# Side-chain swaps in a minibinder against a SnoaL-like protein

The surface this binder covers spans a helix, several strands and the neighbouring loops of a SnoaL-like domain-containing protein from Gammaproteobacteria. The 65-residue minibinder meets it mainly through its second and third helices and the loop between them. Every structure and outcome here comes from computer prediction, with no experimental test.

Target sequence: MNSPSQTQDETRIRQLTETFEKATVRKDLDTIMAQYAADVRAFDAVGPLQFKGADAYRQHWQNCFDFCQGEGYFEISELEVNVSGDLAYSHFLSHCGGTDEKGDMQSGWMRGSRCWRRQDGDWKVVHEHFSMPFDMASGQVNFGIEPEPRAGIAS

Starting binder: RRRRRRRFNLSPEVRRQLRDVIRKYADDDDGFGEMLKELRAILRRNGEPFPSFSLFQFLAEVLSD

Structure prediction before any mutation:
Amino acid sequence: MNSPSQTQDETRIRQLTETFEKATVRKDLDTIMAQYAADVRAFDAVGPLQFKGADAYRQHWQNCFDFCQGEGYFEISELEVNVSGDLAYSHFLSHCGGTDEKGDMQSGWMRGSRCWRRQDGDWKVVHEHFSMPFDMASGQVNFGIEPEPRAGIAS
Amino acid sequence: RRRRRRRFNLSPEVRRQLRDVIRKYADDDDGFGEMLKELRAILRRNGEPFPSFSLFQFLAEVLSD
Repeated sequence: MNSPSQTQDETRIRQLTETFEKATVRKDLDTIMAQYAADVRAFDAVGPLQFKGADAYRQHWQNCFDFCQGEGYFEISELEVNVSGDLAYSHFLSHCGGTDEKGDMQSGWMRGSRCWRRQDGDWKVVHEHFSMPFDMASGQVNFGIEPEPRAGIAS
Repeated sequence: RRRRRRRFNLSPEVRRQLRDVIRKYADDDDGFGEMLKELRAILRRNGEPFPSFSLFQFLAEVLSD
């Protein structure tokens, strides 16, 4: 199952995911965009139905960062990575939010998936998908859903 | 005490203005950036803070009942 090269590839993708996580918090658009293939296809949770190509997706990231002020909180958890040759996929939960003036945290959970392709000796994201579930009764996005507690620990 | 504040604390009037803008652009794939500019203008004009986290969560909160 885990050959040495698959272990190295998984480790690299986990490193790139951490880089993405930190770059998102700091709104470091150049670092974020360096991870995408020029022909990336992206499905974000807001905006147009899809983004075709890194240039369109860069503009979308920029628009979102221009709207949001200050530093926030963005953490990836439950990251799973699977590698097969020159293709890989990963999926995760992301927790984003910020602390208001009174110290109360406002946050919400999304889920994400990334499809990767080996390019020029490293991994590039060729597809990315972020979403949130909606509440069946109201038809509205459900910000109250939280992940299960970590396995083996109830607290 | 007041009801707990969990997300954005927008007045009903500001919320209505934001909703009207979002609806204006609902079917305009090319207008998302322009929509954000208009939303920003409403928040600034009314002295409201900008969100510090996911834009998606802000937009959904504005649209929620």

Each design is made from, and compared with, the parent sequence, meaning the best binder so far. Swapped residues always belong to the binder, and the partners they contact belong to the target.

## P51V + F56A

Pro51, in the binder's loop, rests on the target's Phe67 and forms a backbone hydrogen bond with Gln69. Phe56, in the third helix, covers Ala45, Val46, Met132, Val141 and Phe143.

According to the prediction, this variant binds better and becomes the parent. Val51 touches Asp100 instead, and Ala56 keeps only Met132. The contacts do not explain the gain, though a smaller residue at 56 may let the helix settle more comfortably.

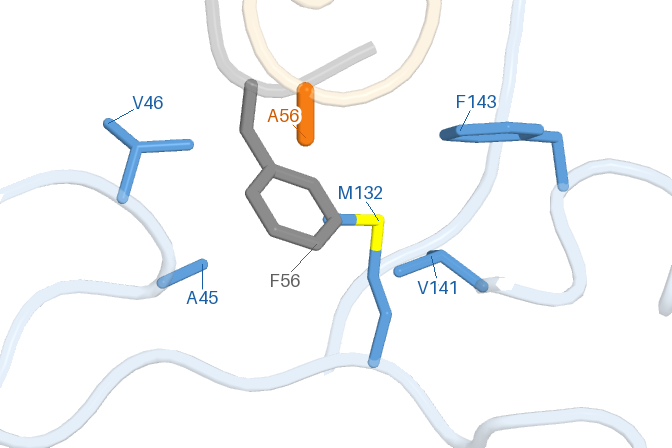
F56A beside the target's Val46, Met132 and Phe143, with the old side chain gray, the new one orange and target residues blue. Each close-up shows one of several predicted models, with close polar atoms joined by dashes; the text counts only contacts that most of the models share.

## R2H + D29T

Arg2, near the binder's amino terminus, grazes the target's Gly144 and Glu146. The loop residue Asp29 lies against Pro48.

Predicted binding is essentially unaffected, and the parent stays. His2 finds no lasting partner and Thr29 only brushes Pro48, suggesting that both positions are peripheral.

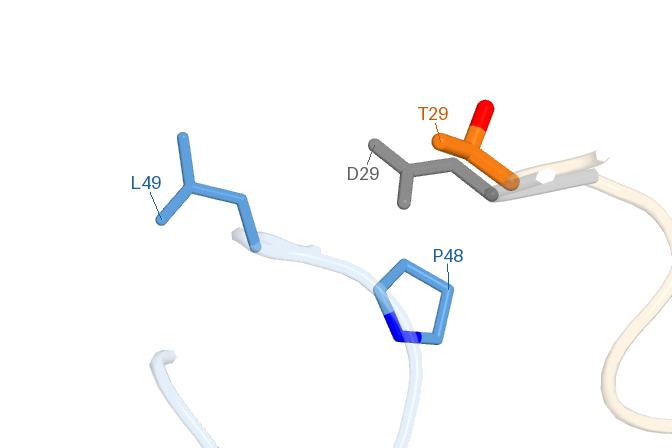
D29T near the target's Pro48 and Leu49.

## L36E + L55F

Leu36, in the second helix, touches the target's Asn63 and Phe67. Leu55, in the third, touches Cys64 and Phe67.

The computed verdict is strongly detrimental. The model cannot place this binder reliably, so its contacts are unknown. A charge against Phe67 could be costly, as could extra bulk at 55.

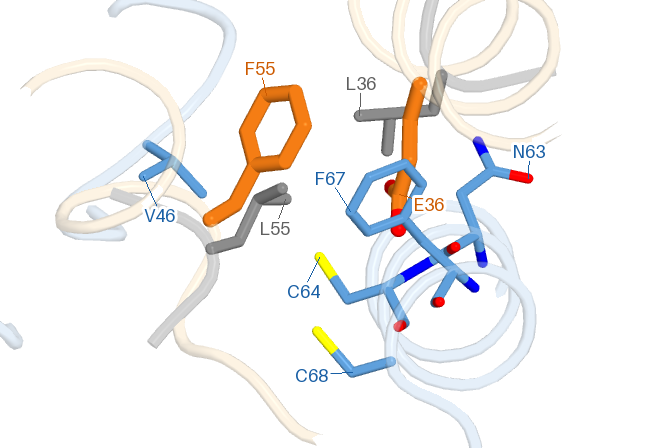
L36E and L55F laid onto the earlier design's pose, near the target's Asn63, Cys64 and Phe67.

## S52N + L55Y

The loop residue Ser52 touches the target's Gly70 and hydrogen-bonds to the backbones of Glu71 and Gly98. Leu55 sits against Cys64 and Phe67.

Compared with the parent, this binder shows a loss of predicted affinity. Asn52 bonds to the backbones of Gly70 and Glu71 but loses Gly98, while Tyr55 adds Val46 and Cys68. Both aromatic swaps at 55 accompany losses, hinting at limited room, although neither is tested alone.

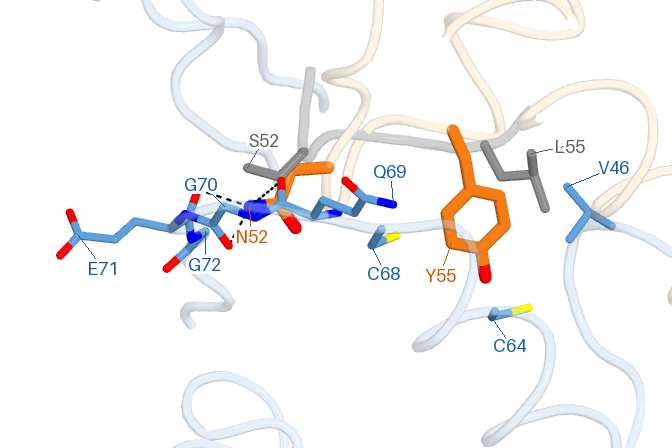
S52N and L55Y near the target's Cys64, Cys68, Gly70 and Glu71.

## R2Y + D29R + P49E + A56S

Arg2 skims the target's Gly144 and Glu146, and Asp29 meets Pro48. The loop residue Pro49 touches Glu101, and Ala56 touches Met132.

The variant is predicted to bind worse than the parent. Tyr2 reaches Ile145, Arg29 hardly meets Pro48, and the binder's Phe50 loses Gln69. Glu49 brings a negative charge close to Glu101, while Ser56 puts a hydroxyl beside nonpolar Met132. Either mismatch could contribute.

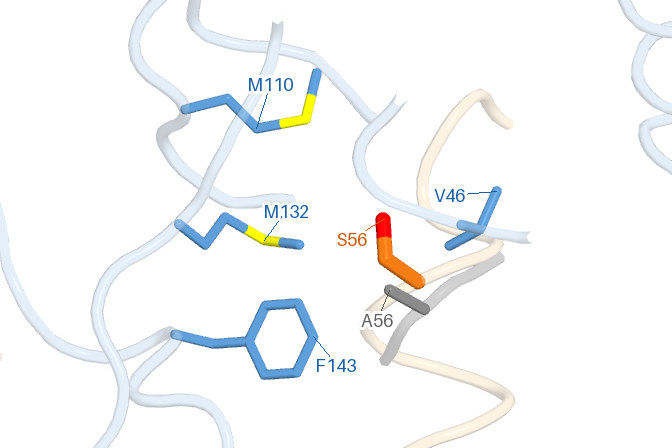
A56S among the target's Val46, Met110, Met132 and Phe143.

## R1V + R40K

Arg1 has no regular partner. Arg40, in the second helix, hydrogen-bonds to the backbone of the target's Asp66 and leans on Phe67.

Modelled binding is about the same, so neither swap is kept. Val1 stays free, while Lys40 preserves both interactions and also touches Gln69. Lysine probably substitutes because it too has a long hydrocarbon stem ending in a hydrogen-bond donor.

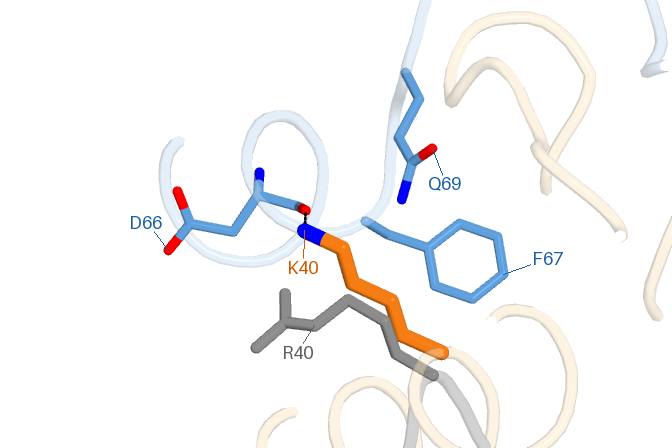
R40K beside the target's Asp66, Phe67 and Gln69.

## R1V + L55P

Arg1 is again unattached, and Leu55 contacts the target's Cys64 and Phe67.

The computed verdict is beneficial, and both swaps enter the parent. Val1 makes a backbone hydrogen bond to Glu148. Pro55 keeps the leucine's partners and adds Cys68, while the binder's Val51 comes against Phe67. Since R1V accompanied no gain in the previous design, proline is the likelier contributor. Its compact ring may fit snugly and steady the start of the helix.

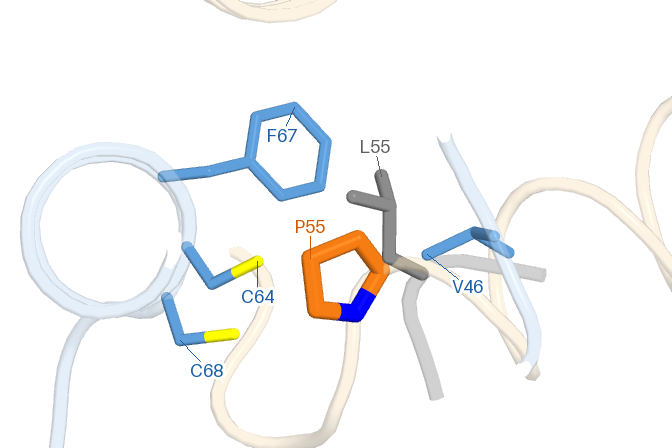
L55P near the target's Cys64, Phe67 and Cys68.

## V51P + Q57F

Val51 now touches the target's Phe67 and shares a backbone hydrogen bond with Gln69. Gln57, in the third helix, bonds to the backbones of Cys96 and Gly108 and touches Phe143.

Relative to the parent, this binder gains predicted affinity, and both swaps carry forward. The restored Pro51 makes the same contacts as valine. Phe57 gives up the hydrogen bonds but lies against Cys96, Gly108, Met110, Met132 and Phe143. Burying a ring among these largely nonpolar residues plausibly explains the gain, though proline may also stiffen the loop.

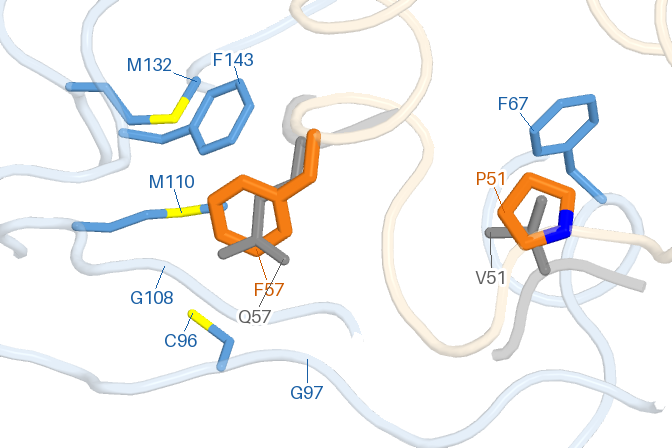
Q57F and V51P with the target's Phe67, Cys96, Met110, Met132 and Phe143.

## F53Q + F58S

Phe53, in the loop, lies over the target's Gly97. Phe58, in the third helix, meets Phe67.

The model predicts far weaker binding than for the parent. Gln53 and Ser58 keep the same partners, but polar groups now replace both rings. Lost hydrophobic burial, at the interface or within the binder, is a likely cause.

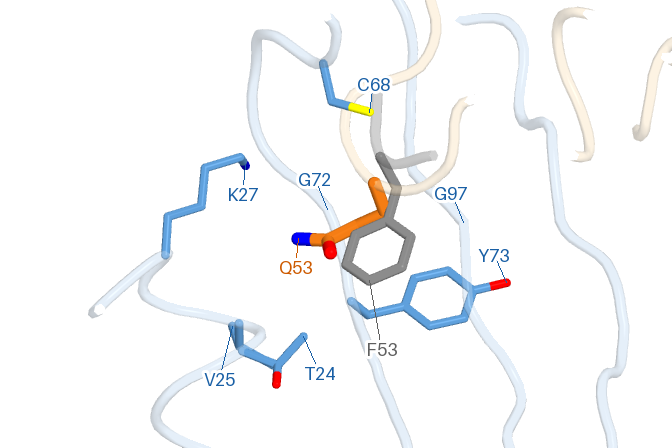
F53Q near the target's Thr24, Tyr73 and Gly97.

## R5D + S52A

Arg5, in the amino-terminal segment, bonds to the backbone of the target's Ser107 and touches Phe143. Ser52 rests against Gly98.

Predicted binding scarcely changes, and the parent stands. Asp5 only grazes Met105, while Ala52 touches Gly98 and Thr99. Neither the arginine's contacts nor the serine's hydroxyl appears essential.

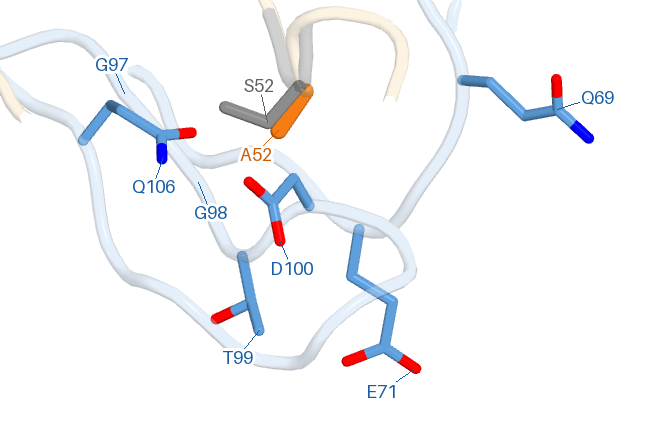
S52A beside the target's Gly98 and Thr99.

## R6E + F53L

Arg6 forms a salt bridge with the target's Asp104, and Phe53 covers Gly97.

The computed verdict is inconsequential, and neither swap is retained. Glu6 loses the bridge, and Leu53 contacts Lys27 and Phe74 instead of Gly97. The bridge seems dispensable, and position 53 apparently accepts another hydrophobic side chain.

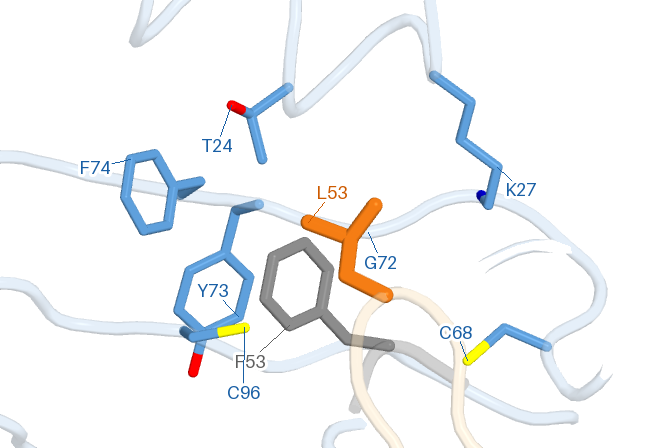
F53L near the target's Lys27, Phe74 and Cys96.

## F32R + F53L

Phe32, in the second helix, nestles against the target's Val46, Gly47, Pro48 and His60. Phe53 again starts on Gly97.

Against the parent, this binder shows a large loss of predicted affinity. Arg32 retains only Gly47, whereas Leu53 spreads across partners including Thr24, Tyr73 and Cys96. Because F53L was tolerated before, suspicion falls on the arginine, whose charge suits this mostly nonpolar patch poorly.

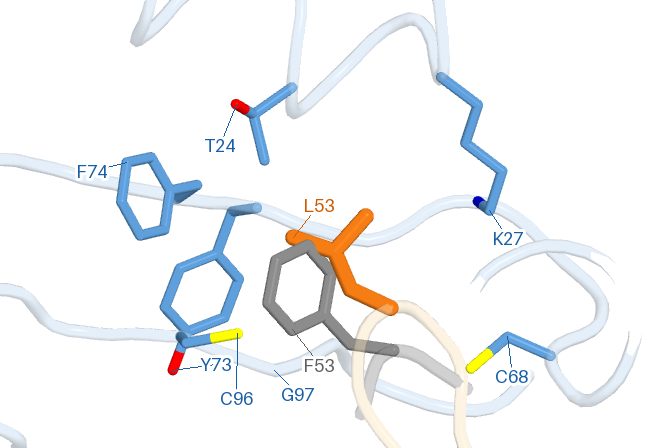
F53L among the target's Thr24, Lys27, Tyr73, Phe74 and Cys96.

## F32L + R40N

Phe32 covers the target's patch around Val46 and His60. Arg40 reaches the backbone of Asp66 and touches Phe67.

The prediction has this variant binding worse than the parent. Leu32 holds only Val46, and Asn40 keeps Phe67 but loses the hydrogen bond. Both replacements may be too short.

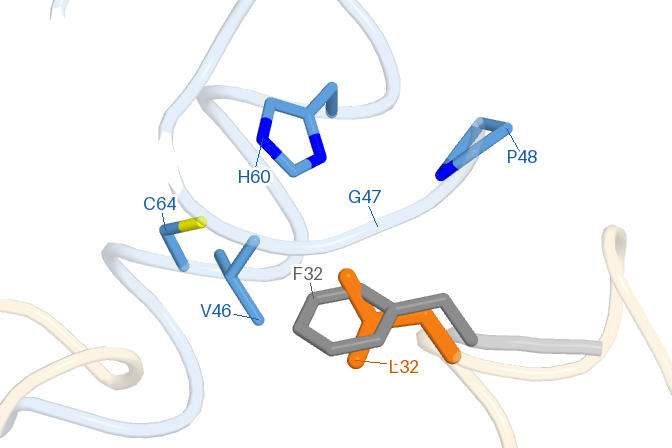
F32L near the target's Val46, Gly47, Pro48 and His60.

## R7L + F50P + S52A + E61D

Arg7 has no consistent partner. In the loop, Phe50 touches the target's Gln69 and Ser52 touches Gly98. Glu61, in the third helix, grazes Phe143.

Predicted binding improves, and all four swaps join the parent. Leu7 settles against Phe143, Pro50 keeps Gln69, Ala52 adds Thr99, and Asp61 remains marginal. The binder's Glu48 also gains a salt bridge with Lys102, and its Phe57 reaches Trp109. New nonpolar contact and a stiffer loop may both help, but no swap can be credited alone.

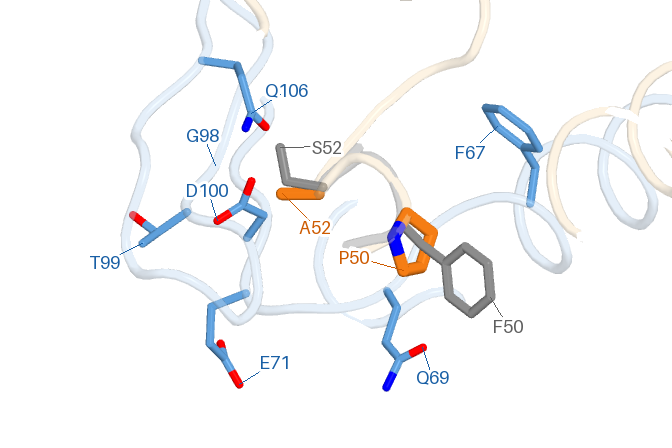
F50P and S52A near the target's Gln69, Gly98 and Thr99.

## P49Q + P50Y + P51M + A60V

Pro49 touches the target's Asp100 and Lys102, and Pro50 touches Gln69. Pro51 rests on Phe67 and bonds to the Gln69 backbone. Ala60, in the third helix, meets Val141 and Phe143.

The modelled verdict is severely detrimental. Gln49 barely reaches Gln69, Tyr50 takes over the Phe67 contact and backbone bond, and Met51 moves to Thr99 and Asp100. Val60 keeps its partners, but the salt bridge to Lys102 disappears. Removing the prolines seems to shift the loop out of register.

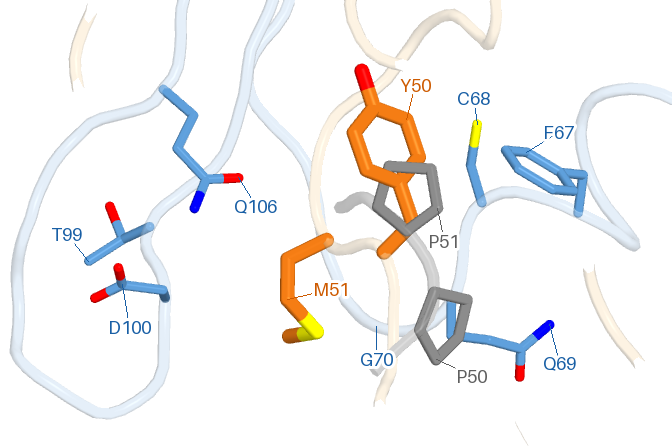
P50Y and P51M near the target's Phe67, Gln69, Thr99 and Asp100.

## R5D + R23A

Arg5 now only brushes the target's Phe143, and Arg23, in the first helix, has no steady partner.

Compared with the parent, predicted affinity is about unchanged, so the swaps are dropped. Asp5 likewise brushes Phe143 and Ala23 stays clear, consistent with both positions contributing little.

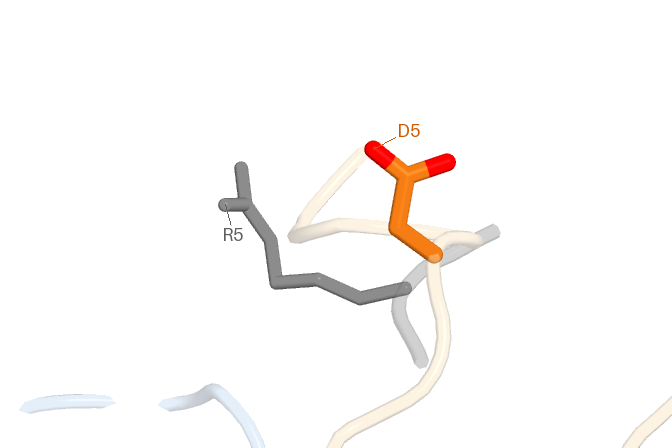
R5D, with no target residue close enough to be drawn.

## F32W + R40P

Phe32 contacts the target's Val46, Gly47 and His60. Arg40 leans on Phe67 and hydrogen-bonds to Gln69 and the backbones of Asp66 and Phe67.

This variant is predicted to bind worse than the parent. Trp32 adds Pro48 and a hydrogen bond to His60, but Pro40 keeps only its nonpolar contact with Phe67. Lost bonds and a proline within the helix may outweigh anything tryptophan offers.

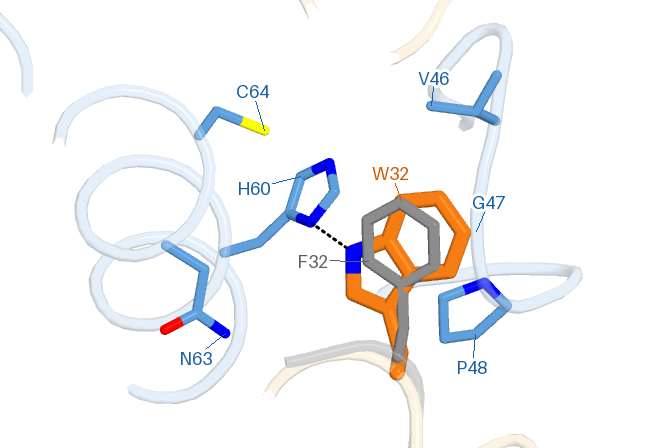
F32W beside the target's Val46, Pro48 and His60.

## The resulting binder

The best design overall comes from R7L + F50P + S52A + E61D and also inherits R1V, L55P, F56A and Q57F. It is predicted to bind far better than the starting binder, with a confidently modelled interface.

Final sequence: VRRRRRLFNLSPEVRRQLRDVIRKYADDDDGFGEMLKELRAILRRNGEPPPAFSPAFFLADVLSD

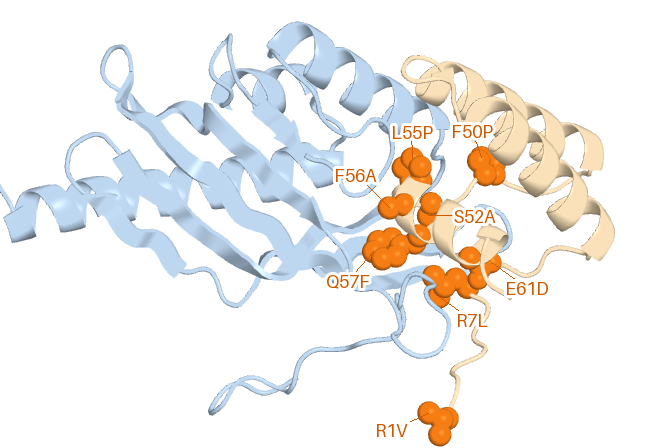
The whole final complex, with the target pale blue, the binder pale orange and side chains that differ from the start as orange spheres.

## What this target wants

The predictions favor a nonpolar collar around the target's Phe67, supplied by the binder's Leu36, Leu39, Pro51, Pro55 and Phe58, with a long hydrogen-bond donor, arginine or lysine, at 40. They also favor phenylalanine at 32 against Val46 and His60, and at 57 against Met110, Met132 and Phe143. Binder positions 55 and 56 appear to suit compact side chains, and 53 a hydrophobic one. Prolines at 49 to 51 accompany the best predicted fit along Gln69 and Lys102.

Since the swaps come in groups, the cautions are inferences. The predictions argue against charge at binder positions 32 and 36, an acid at 49, aromatic bulk at 55, polar replacements at 53 and 58 together, short residues at 40, and wholesale replacement of the loop's prolines.